Designing a minibinder against a RelE/StbE family toxin

A surface that mixes greasy side chains with amides, acids and exposed backbone poses a double problem: a binder must shield the hydrophobic parts from water without stranding the polar ones. Here that surface belongs to a bacterial mRNA interferase toxin of the RelE/StbE family, from a type II toxin-antitoxin system.

Target sequence: MFTLVVPDQFLKTANKFFNRHPDLISQLIKIIEILINDPLHPSLQLHSLKGKFKGLSAIRLAYKYRITIIMQIEKKEITLIDIGSHNNIYR

Starting 64-residue minibinder: MTREEAREQAAELLIGIAKDSPELQKAVIEFYRNSPEETRRGYRRAGRRHRKEASEVLLKAFSQ

This is the structural model for those sequences.
């Protein structure tokens, strides 16, 4: 089971995002519980990012939206980094 | 034990995200009130651990 690491910058970004998308709070709750228990669960669609985002991974929040993370498997820690549209995360 | 710990961590995250937003606080409370007792228990523990960081609206809802 993984421990979440939540930087203050993520809380600020998430606050702004969910104020614009309050209907997605329930989906966030679902994916976070799955993420902590099984980050490889197929519903998360976990994948590694490339280029300037090397070292980050992304999971699906919704059809259009992803959360970027750093997964440190040996420490069993997952750091939440950013939330955004999937088209803007993968450059 | 692992699911309950996951629920507590999710609750802690939501406390932080919703801290200064009445609209997000309402969304979290609605989820909490419609959740089974096992989920609500994790949220109550998160509220107790983060009493100084959580809004009073969330703390009151989680204590009921």
């Amino acid at each position: 089971m993984f421990t979440l690491v939540v930087p203050d910058q993520f809380l600020k970004t998430a606050n702004k995002f969910f104020n614009r998308h309050p209907d997605l709070i329930s989906q966030l709750i679902k994916i976070i519980e799955i993420l902590i228990n099984d980050p490889l669960h197929p519903s998360l669609q976990l994948h590694s990012l490339k280029g300037k985002f090397k070292g980050l991974s992304a999971i699906r929040l919704a059809y259009k939206y992803r959360i970027t993370i750093i997964m440190q498997i040996e420490k069993k820690e997952i750091t939440l980094i950013d939330i955004g549209s999937h088209n803007n995360i993968y450059r | 034990m692992t699911r309950e710990e996951a629920r507590e961590q999710a609750a802690e995250l939501l406390i932080g995200i919703a801290k200064d937003s009445p609209e997000l606080q309402k969304a979290v409370i609605e989820f909490y009130r419609n959740s089974p007792e096992e989920t609500r228990r994790g949220y109550r523990r998160a509220g107790r651990r983060h009493r100084k960081e959580a809004s009073e609206v969330l703390l009151k809802a989680f204590s009921q």

Every structure and outcome here is computed; none is measured.

At the start, the binder's first helix presents Ala6, Gln9, Leu13, Leu14 and Ile17 to the target. Ser21 reaches it from a loop, and Leu24, Ala27 and Phe31 from the second helix. Each candidate is made from, and compared with, the best design so far, called the working design.

1. Problem: Would changing Gln9 to His, Leu13 to Val and Leu14 to His improve predicted binding? Solution: No, it is a large setback. Binder Gln9 hydrogen-bonds to the backbone of target Phe2 and Leu4, and His9 does not. Binder Leu13 covers target Val6, Phe10, Ile32 and Leu80, while the shorter valine reaches only Ile32. Binder His14 still meets target Ile25 and Ile29, adding a backbone hydrogen bond. The losses at 9 and 13 are likely causes, though neither is isolated.

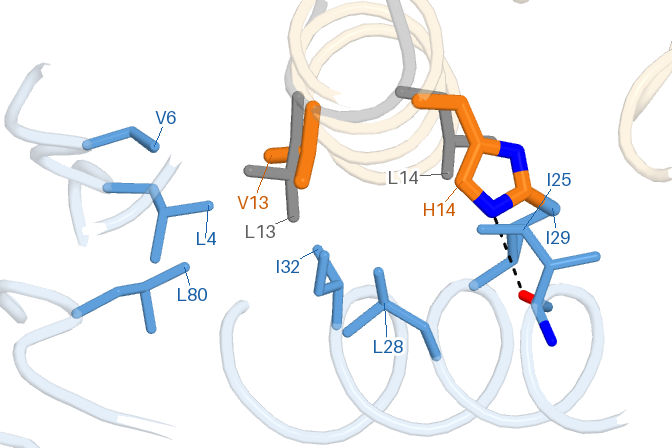
Leu13 to Val and Leu14 to His near target Val6, Ile25, Ile29 and Ile32, with old side chains gray, new ones orange and target residues blue. Each close-up shows one of several predicted models, with close polar atoms joined by dashes; the text goes by what most predictions agree on, which may be fewer bonds.

2. Problem: With Thr2 to Val, Ile17 to Leu and Leu24 to Phe, is the predicted binding stronger or weaker? Solution: Neither; it is comparable. Binder Val2 settles against target Met1, and binder Phe24 against target Phe18, Ile25 and Leu28. Position 17 trades target Ala14 and Asn15 for Leu11. These hydrophobic replacements seem to redistribute contacts without net benefit.

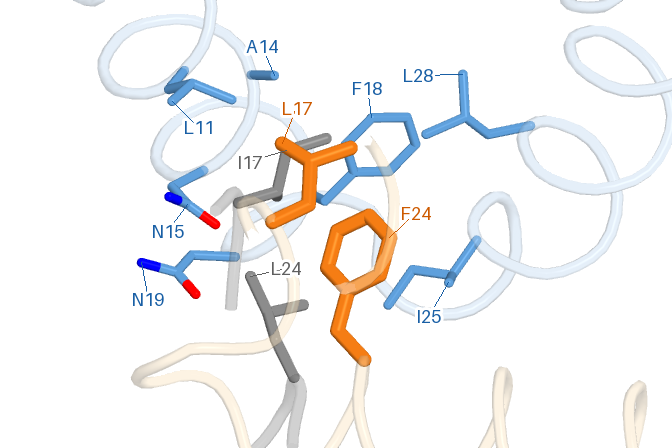
Leu24 to Phe and Ile17 to Leu near target Leu11, Ala14, Phe18 and Ile25.

3. Problem: Is predicted binding diminished by Ala10 to Phe? Solution: Yes, greatly. Binder Ala10, on the first helix, only grazes target Ile32 and Glu33. With phenylalanine, the binder cannot be placed reliably, so the new contacts are unknown. The rigid ring may be too large for the gap.

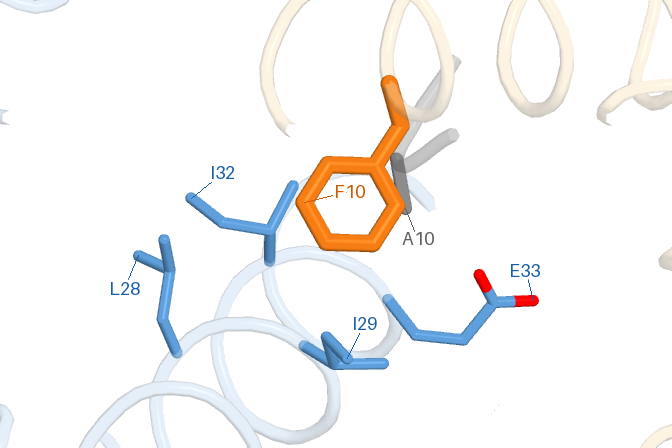
Ala10 to Phe near target Ile29, Ile32 and Glu33.

4. Problem: Is modelled binding impaired by Ser63 to Ala? Solution: No, it is preserved. This position lies in the binder's fourth helix, where neither side chain keeps contact with the target, so removing the hydroxyl probably matters little.

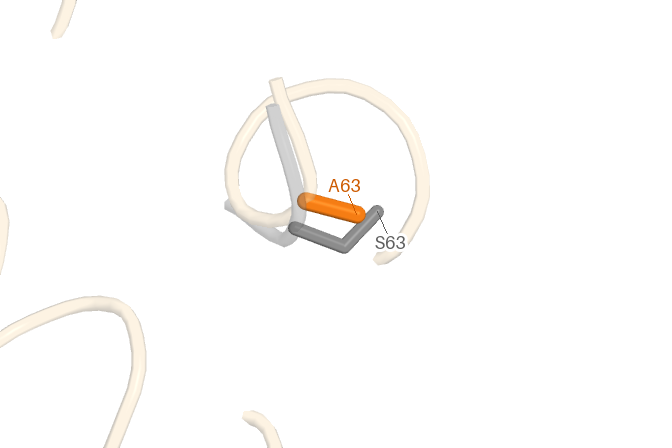
Ser63 to Ala, with no target residue near enough to draw.

5. Problem: Would swapping the working design for the Glu5 to Met candidate improve predicted binding? Solution: No, it is a lateral change. Methionine rests against target Met1, which the glutamate only brushes. A contact with the very end of the target chain may be too peripheral to help.

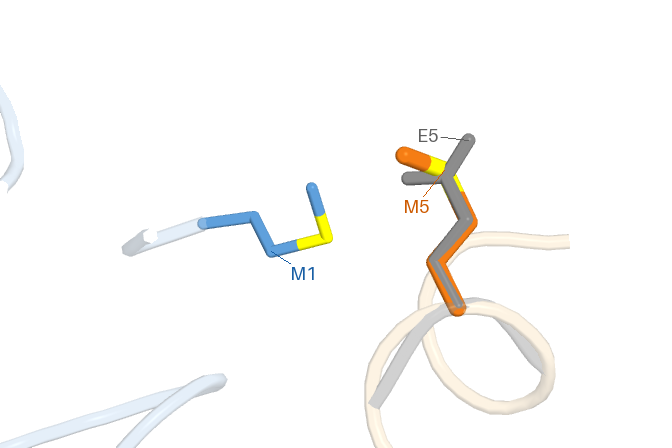
Glu5 to Met beside target Met1.

6. Problem: Do Thr2 to Met, Glu5 to Phe and Gln9 to Trp give a stronger or weaker predicted binder? Solution: Much weaker. Binder Met2 meets target Met1, while binder Phe5 finds no lasting partner. The tryptophan lies against target Thr3, Leu4 and Ile36 but lacks the glutamine's bonds to the backbone. As with His9, this suggests that a ring is a poor replacement for that amide, although the other substitutions may contribute.

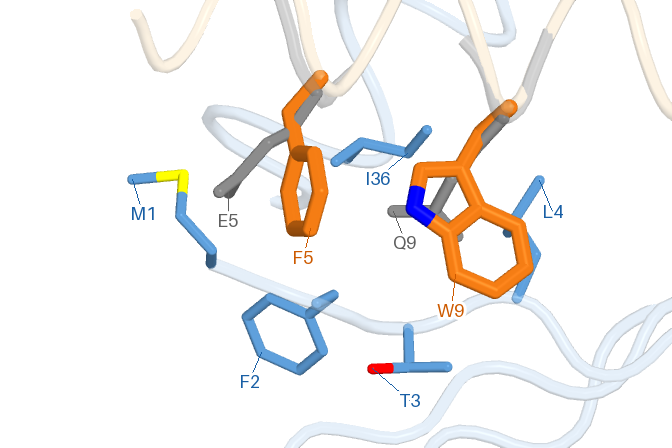
Gln9 to Trp and Glu5 to Phe near target Met1, Phe2, Thr3, Leu4 and Ile36.

7. Problem: Is computed binding diminished in the candidate with Arg7 to Tyr, Gln9 to Met and Ile17 to Asn? Solution: Yes, sharply. No dependable complex emerges, leaving only the old contacts as clues. Binder Arg7 merely skims target Glu33. Likelier causes are the missing amide at 9 and a polar side chain where isoleucine covers target Ala14.

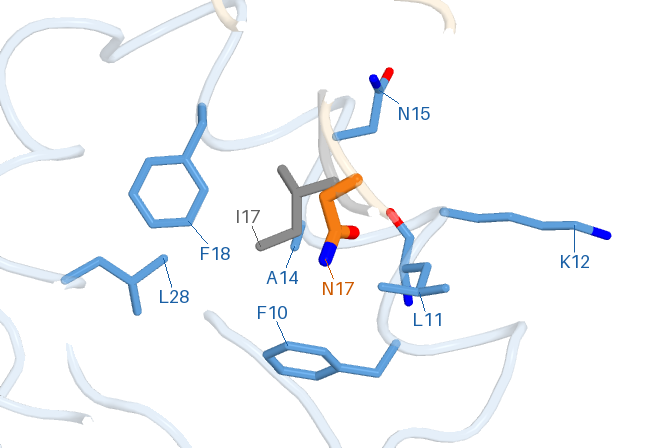
Ile17 to Asn, laid onto the earlier design's pose, near target Leu11, Ala14, Asn15 and Phe18.

8. Problem: Do Leu14 to Ser and Leu24 to Trp impair predicted binding? Solution: Yes, severely. The binder's placement again becomes uncertain. Serine is probably too small and polar to replace leucine over target Ile25 and Ile29, and tryptophan may crowd the patch around target Phe18 and Pro22. Either could be responsible.

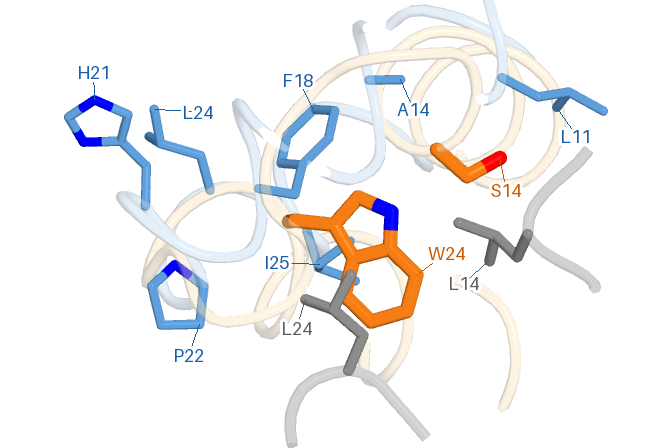
Leu24 to Trp and Leu14 to Ser, laid onto the earlier design's pose, near target Phe18, Pro22 and Ile25.

9. Problem: Would adopting Glu5 to Lys, Ser21 to Asn and Leu24 to Val improve expected binding? Solution: No, it is a sideways step. Binder Lys5 touches target Met1, and the hydrogen bond from loop position 21 moves from target Asn19 to Asn15. Binder Val24 keeps target Phe18 and Asn19 but gives up Pro22 and Ile25. This end of the interface appears adaptable.

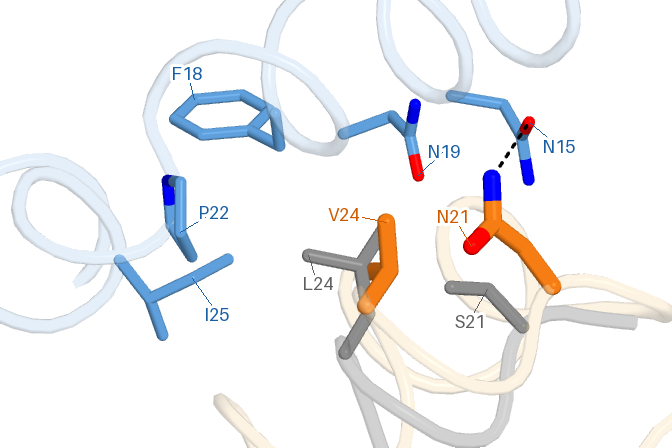
Leu24 to Val and Ser21 to Asn near target Asn15, Phe18 and Asn19.

10. Problem: After Glu4 to Asp, Ala10 to Ile and Glu23 to Leu, is predicted binding stronger or weaker? Solution: Stronger, and all three substitutions enter the working design. Binder Ile10 reaches target Ile29, Ile32 and Glu33, plausibly filling space that alanine leaves empty and phenylalanine overfills. Binder Leu23 covers target Pro22, whereas the glutamate only brushes target Asn19. Binder Asp4 has no steady target partner, and binder Arg7 gains a salt bridge to target Glu33. The added hydrophobic packing is a reasonable explanation, but no single substitution can take the credit.

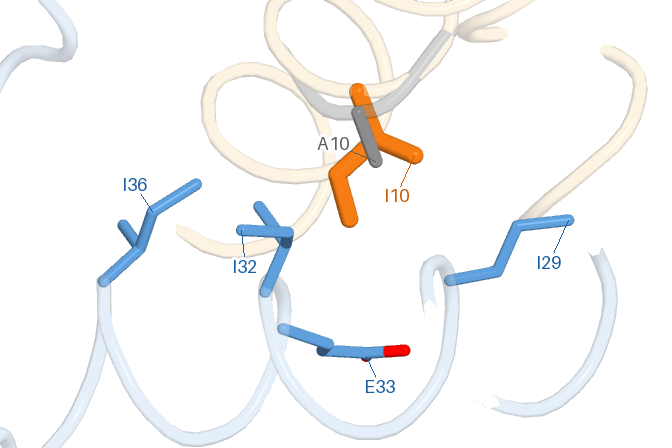
Ala10 to Ile near target Ile29, Ile32, Glu33 and Ile36.

11. Problem: Is modelled binding diminished by Ala6 to Asn and Leu24 to Ala? Solution: No, it stays about level. Binder Asn6 sits more closely against target Met1 and Ile36 and hydrogen-bonds to target Asn37. Binder Ala24 hardly reaches the patch that leucine covers, and the Arg7 salt bridge disappears. Gains and losses may cancel, and neither substitution is kept.

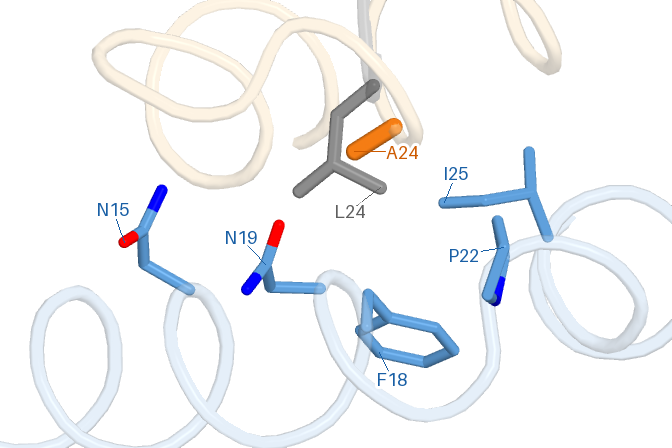
Leu24 to Ala near target Phe18, Asn19, Pro22 and Ile25.

12. Problem: Is predicted binding impaired by Ile17 to Tyr? Solution: Yes, badly. The isoleucine fits against target Ala14, but the tyrosine candidate yields no trustworthy arrangement. Its long, hydroxyl-tipped ring probably cannot fit so close to the target helix.

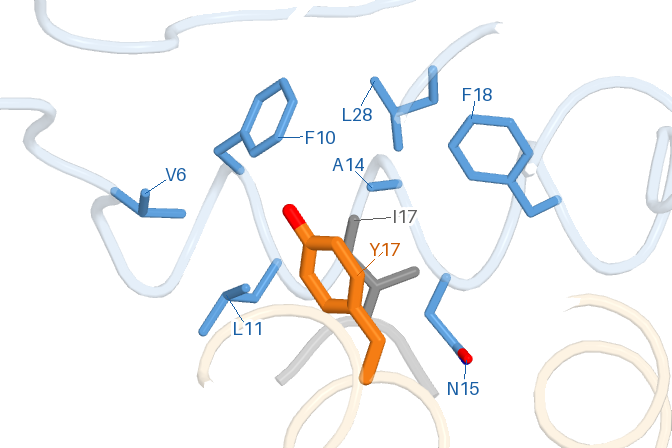
Ile17 to Tyr near target Phe10, Leu11, Ala14 and Phe18.

13. Problem: Would replacing the working design with the Ile17 to Ala candidate improve computed binding? Solution: No, it is a major setback. The backbone hydrogen bond to target Asn15 survives, but the packing against target Ala14 is lost. Since tyrosine also fares poorly and leucine is tolerated in candidate 2, this position seems to need a medium-sized aliphatic side chain.

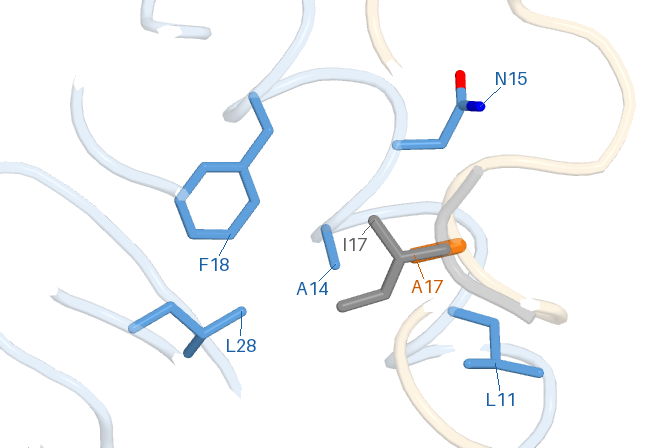
Ile17 to Ala near target Leu11, Ala14, Asn15 and Phe18.

14. Problem: With Glu12 to Leu and Gly16 to Arg, is the binder predicted to be stronger or weaker? Solution: Stronger, and both substitutions are carried forward. Binder Gly16 scarcely meets target Leu11, whereas arginine lies against it and forms a salt bridge with target Asp8. A long carbon chain with a charged tip suits such a pair of neighbors. Position 12 makes no lasting target contact either way, so arginine is the likelier contributor, though it is not tested alone.

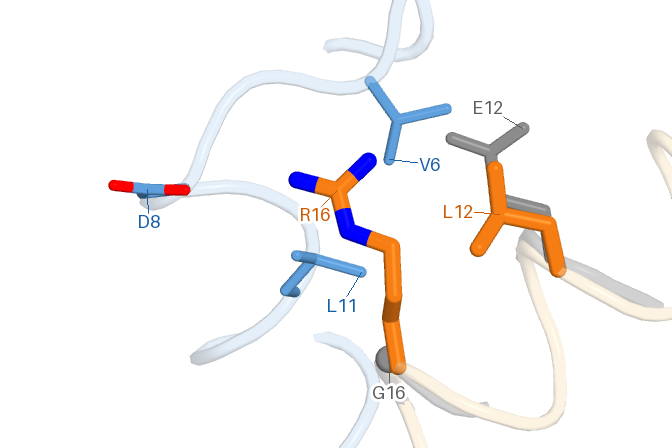
Gly16 to Arg and Glu12 to Leu near target Val6, Asp8 and Leu11.

15. Problem: Is predicted binding diminished in the Phe31 to His candidate? Solution: No, it is enhanced, and His31 joins the working design. Both rings rest on target Ile29. Elsewhere, binder Ala6 and Gln9 gain packing against target Met1 and Leu4 respectively, and binder Ile10 exchanges target Ile29 for Ile36. These shifts do not clearly explain the gain.

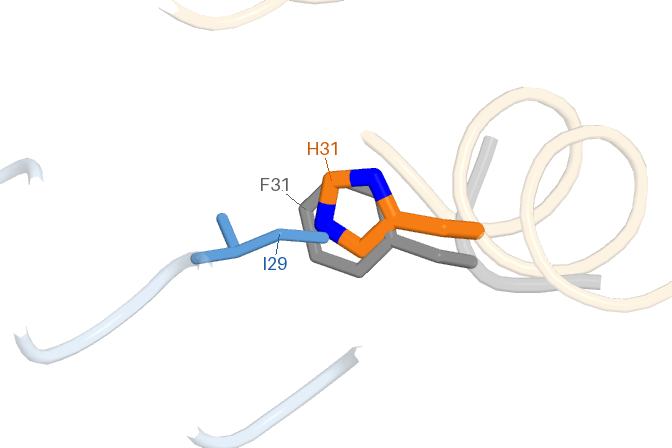
Phe31 to His beside target Ile29.

16. Problem: Is expected binding impaired by Thr39 to Glu? Solution: Yes, it is impaired. Threonine, in the binder's third helix, has no regular contact with the target, but glutamate brings a negative charge near target Glu33. Repulsion is the likely cost, even though binder Arg7 regains its salt bridge to that residue.

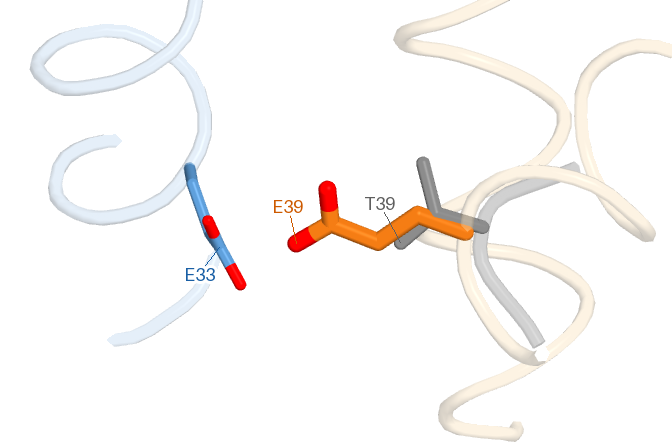
Thr39 to Glu near target Glu33.

The best design overall is candidate 15, predicted to bind far better than the start. It carries Glu4 to Asp, Ala10 to Ile, Glu12 to Leu, Gly16 to Arg, Glu23 to Leu and Phe31 to His, and its interface is modelled with confidence.

Final sequence: MTRDEAREQIALLLIRIAKDSPLLQKAVIEHYRNSPEETRRGYRRAGRRHRKEASEVLLKAFSQ

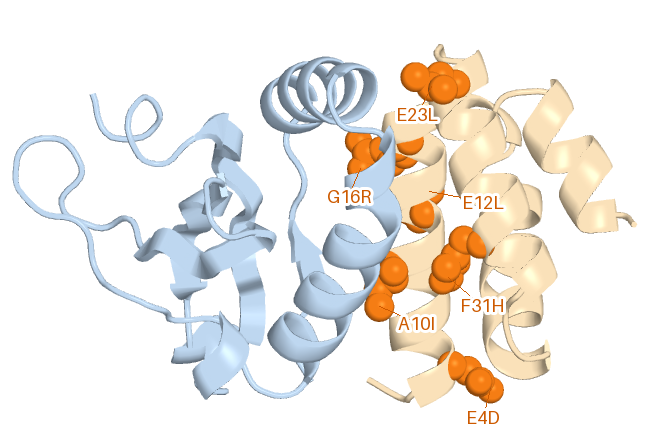
The whole final complex, with the target pale blue, the binder pale orange and side chains that differ from the start as orange spheres.

The predictions favor a first helix with aliphatic side chains matched to the available space: Ile10 against target Glu33 and Ile36, Leu13 against target Val6, Ile32 and Leu80, Leu14 against target Ile25 and Ile29, and Ile17 against target Ala14. Polar partners flank this core, with binder Gln9 bonding to the backbone of target Phe2 and Leu4, and binder Arg16 pairing with target Asp8.

On the second helix, the favored design places Leu23 over target Pro22 and histidine at 31 beside target Ile29. Binder position 24 is more forgiving: candidates with Phe, Val or Ala there hold level, each alongside other substitutions.

The predictions disfavor aromatic bulk at binder positions 10 and 17, alanine at 17, and an acid at 39, near target Glu33. They also argue against replacing binder Gln9, shortening Leu13 or making Leu14 polar, although that evidence comes only from combined substitutions.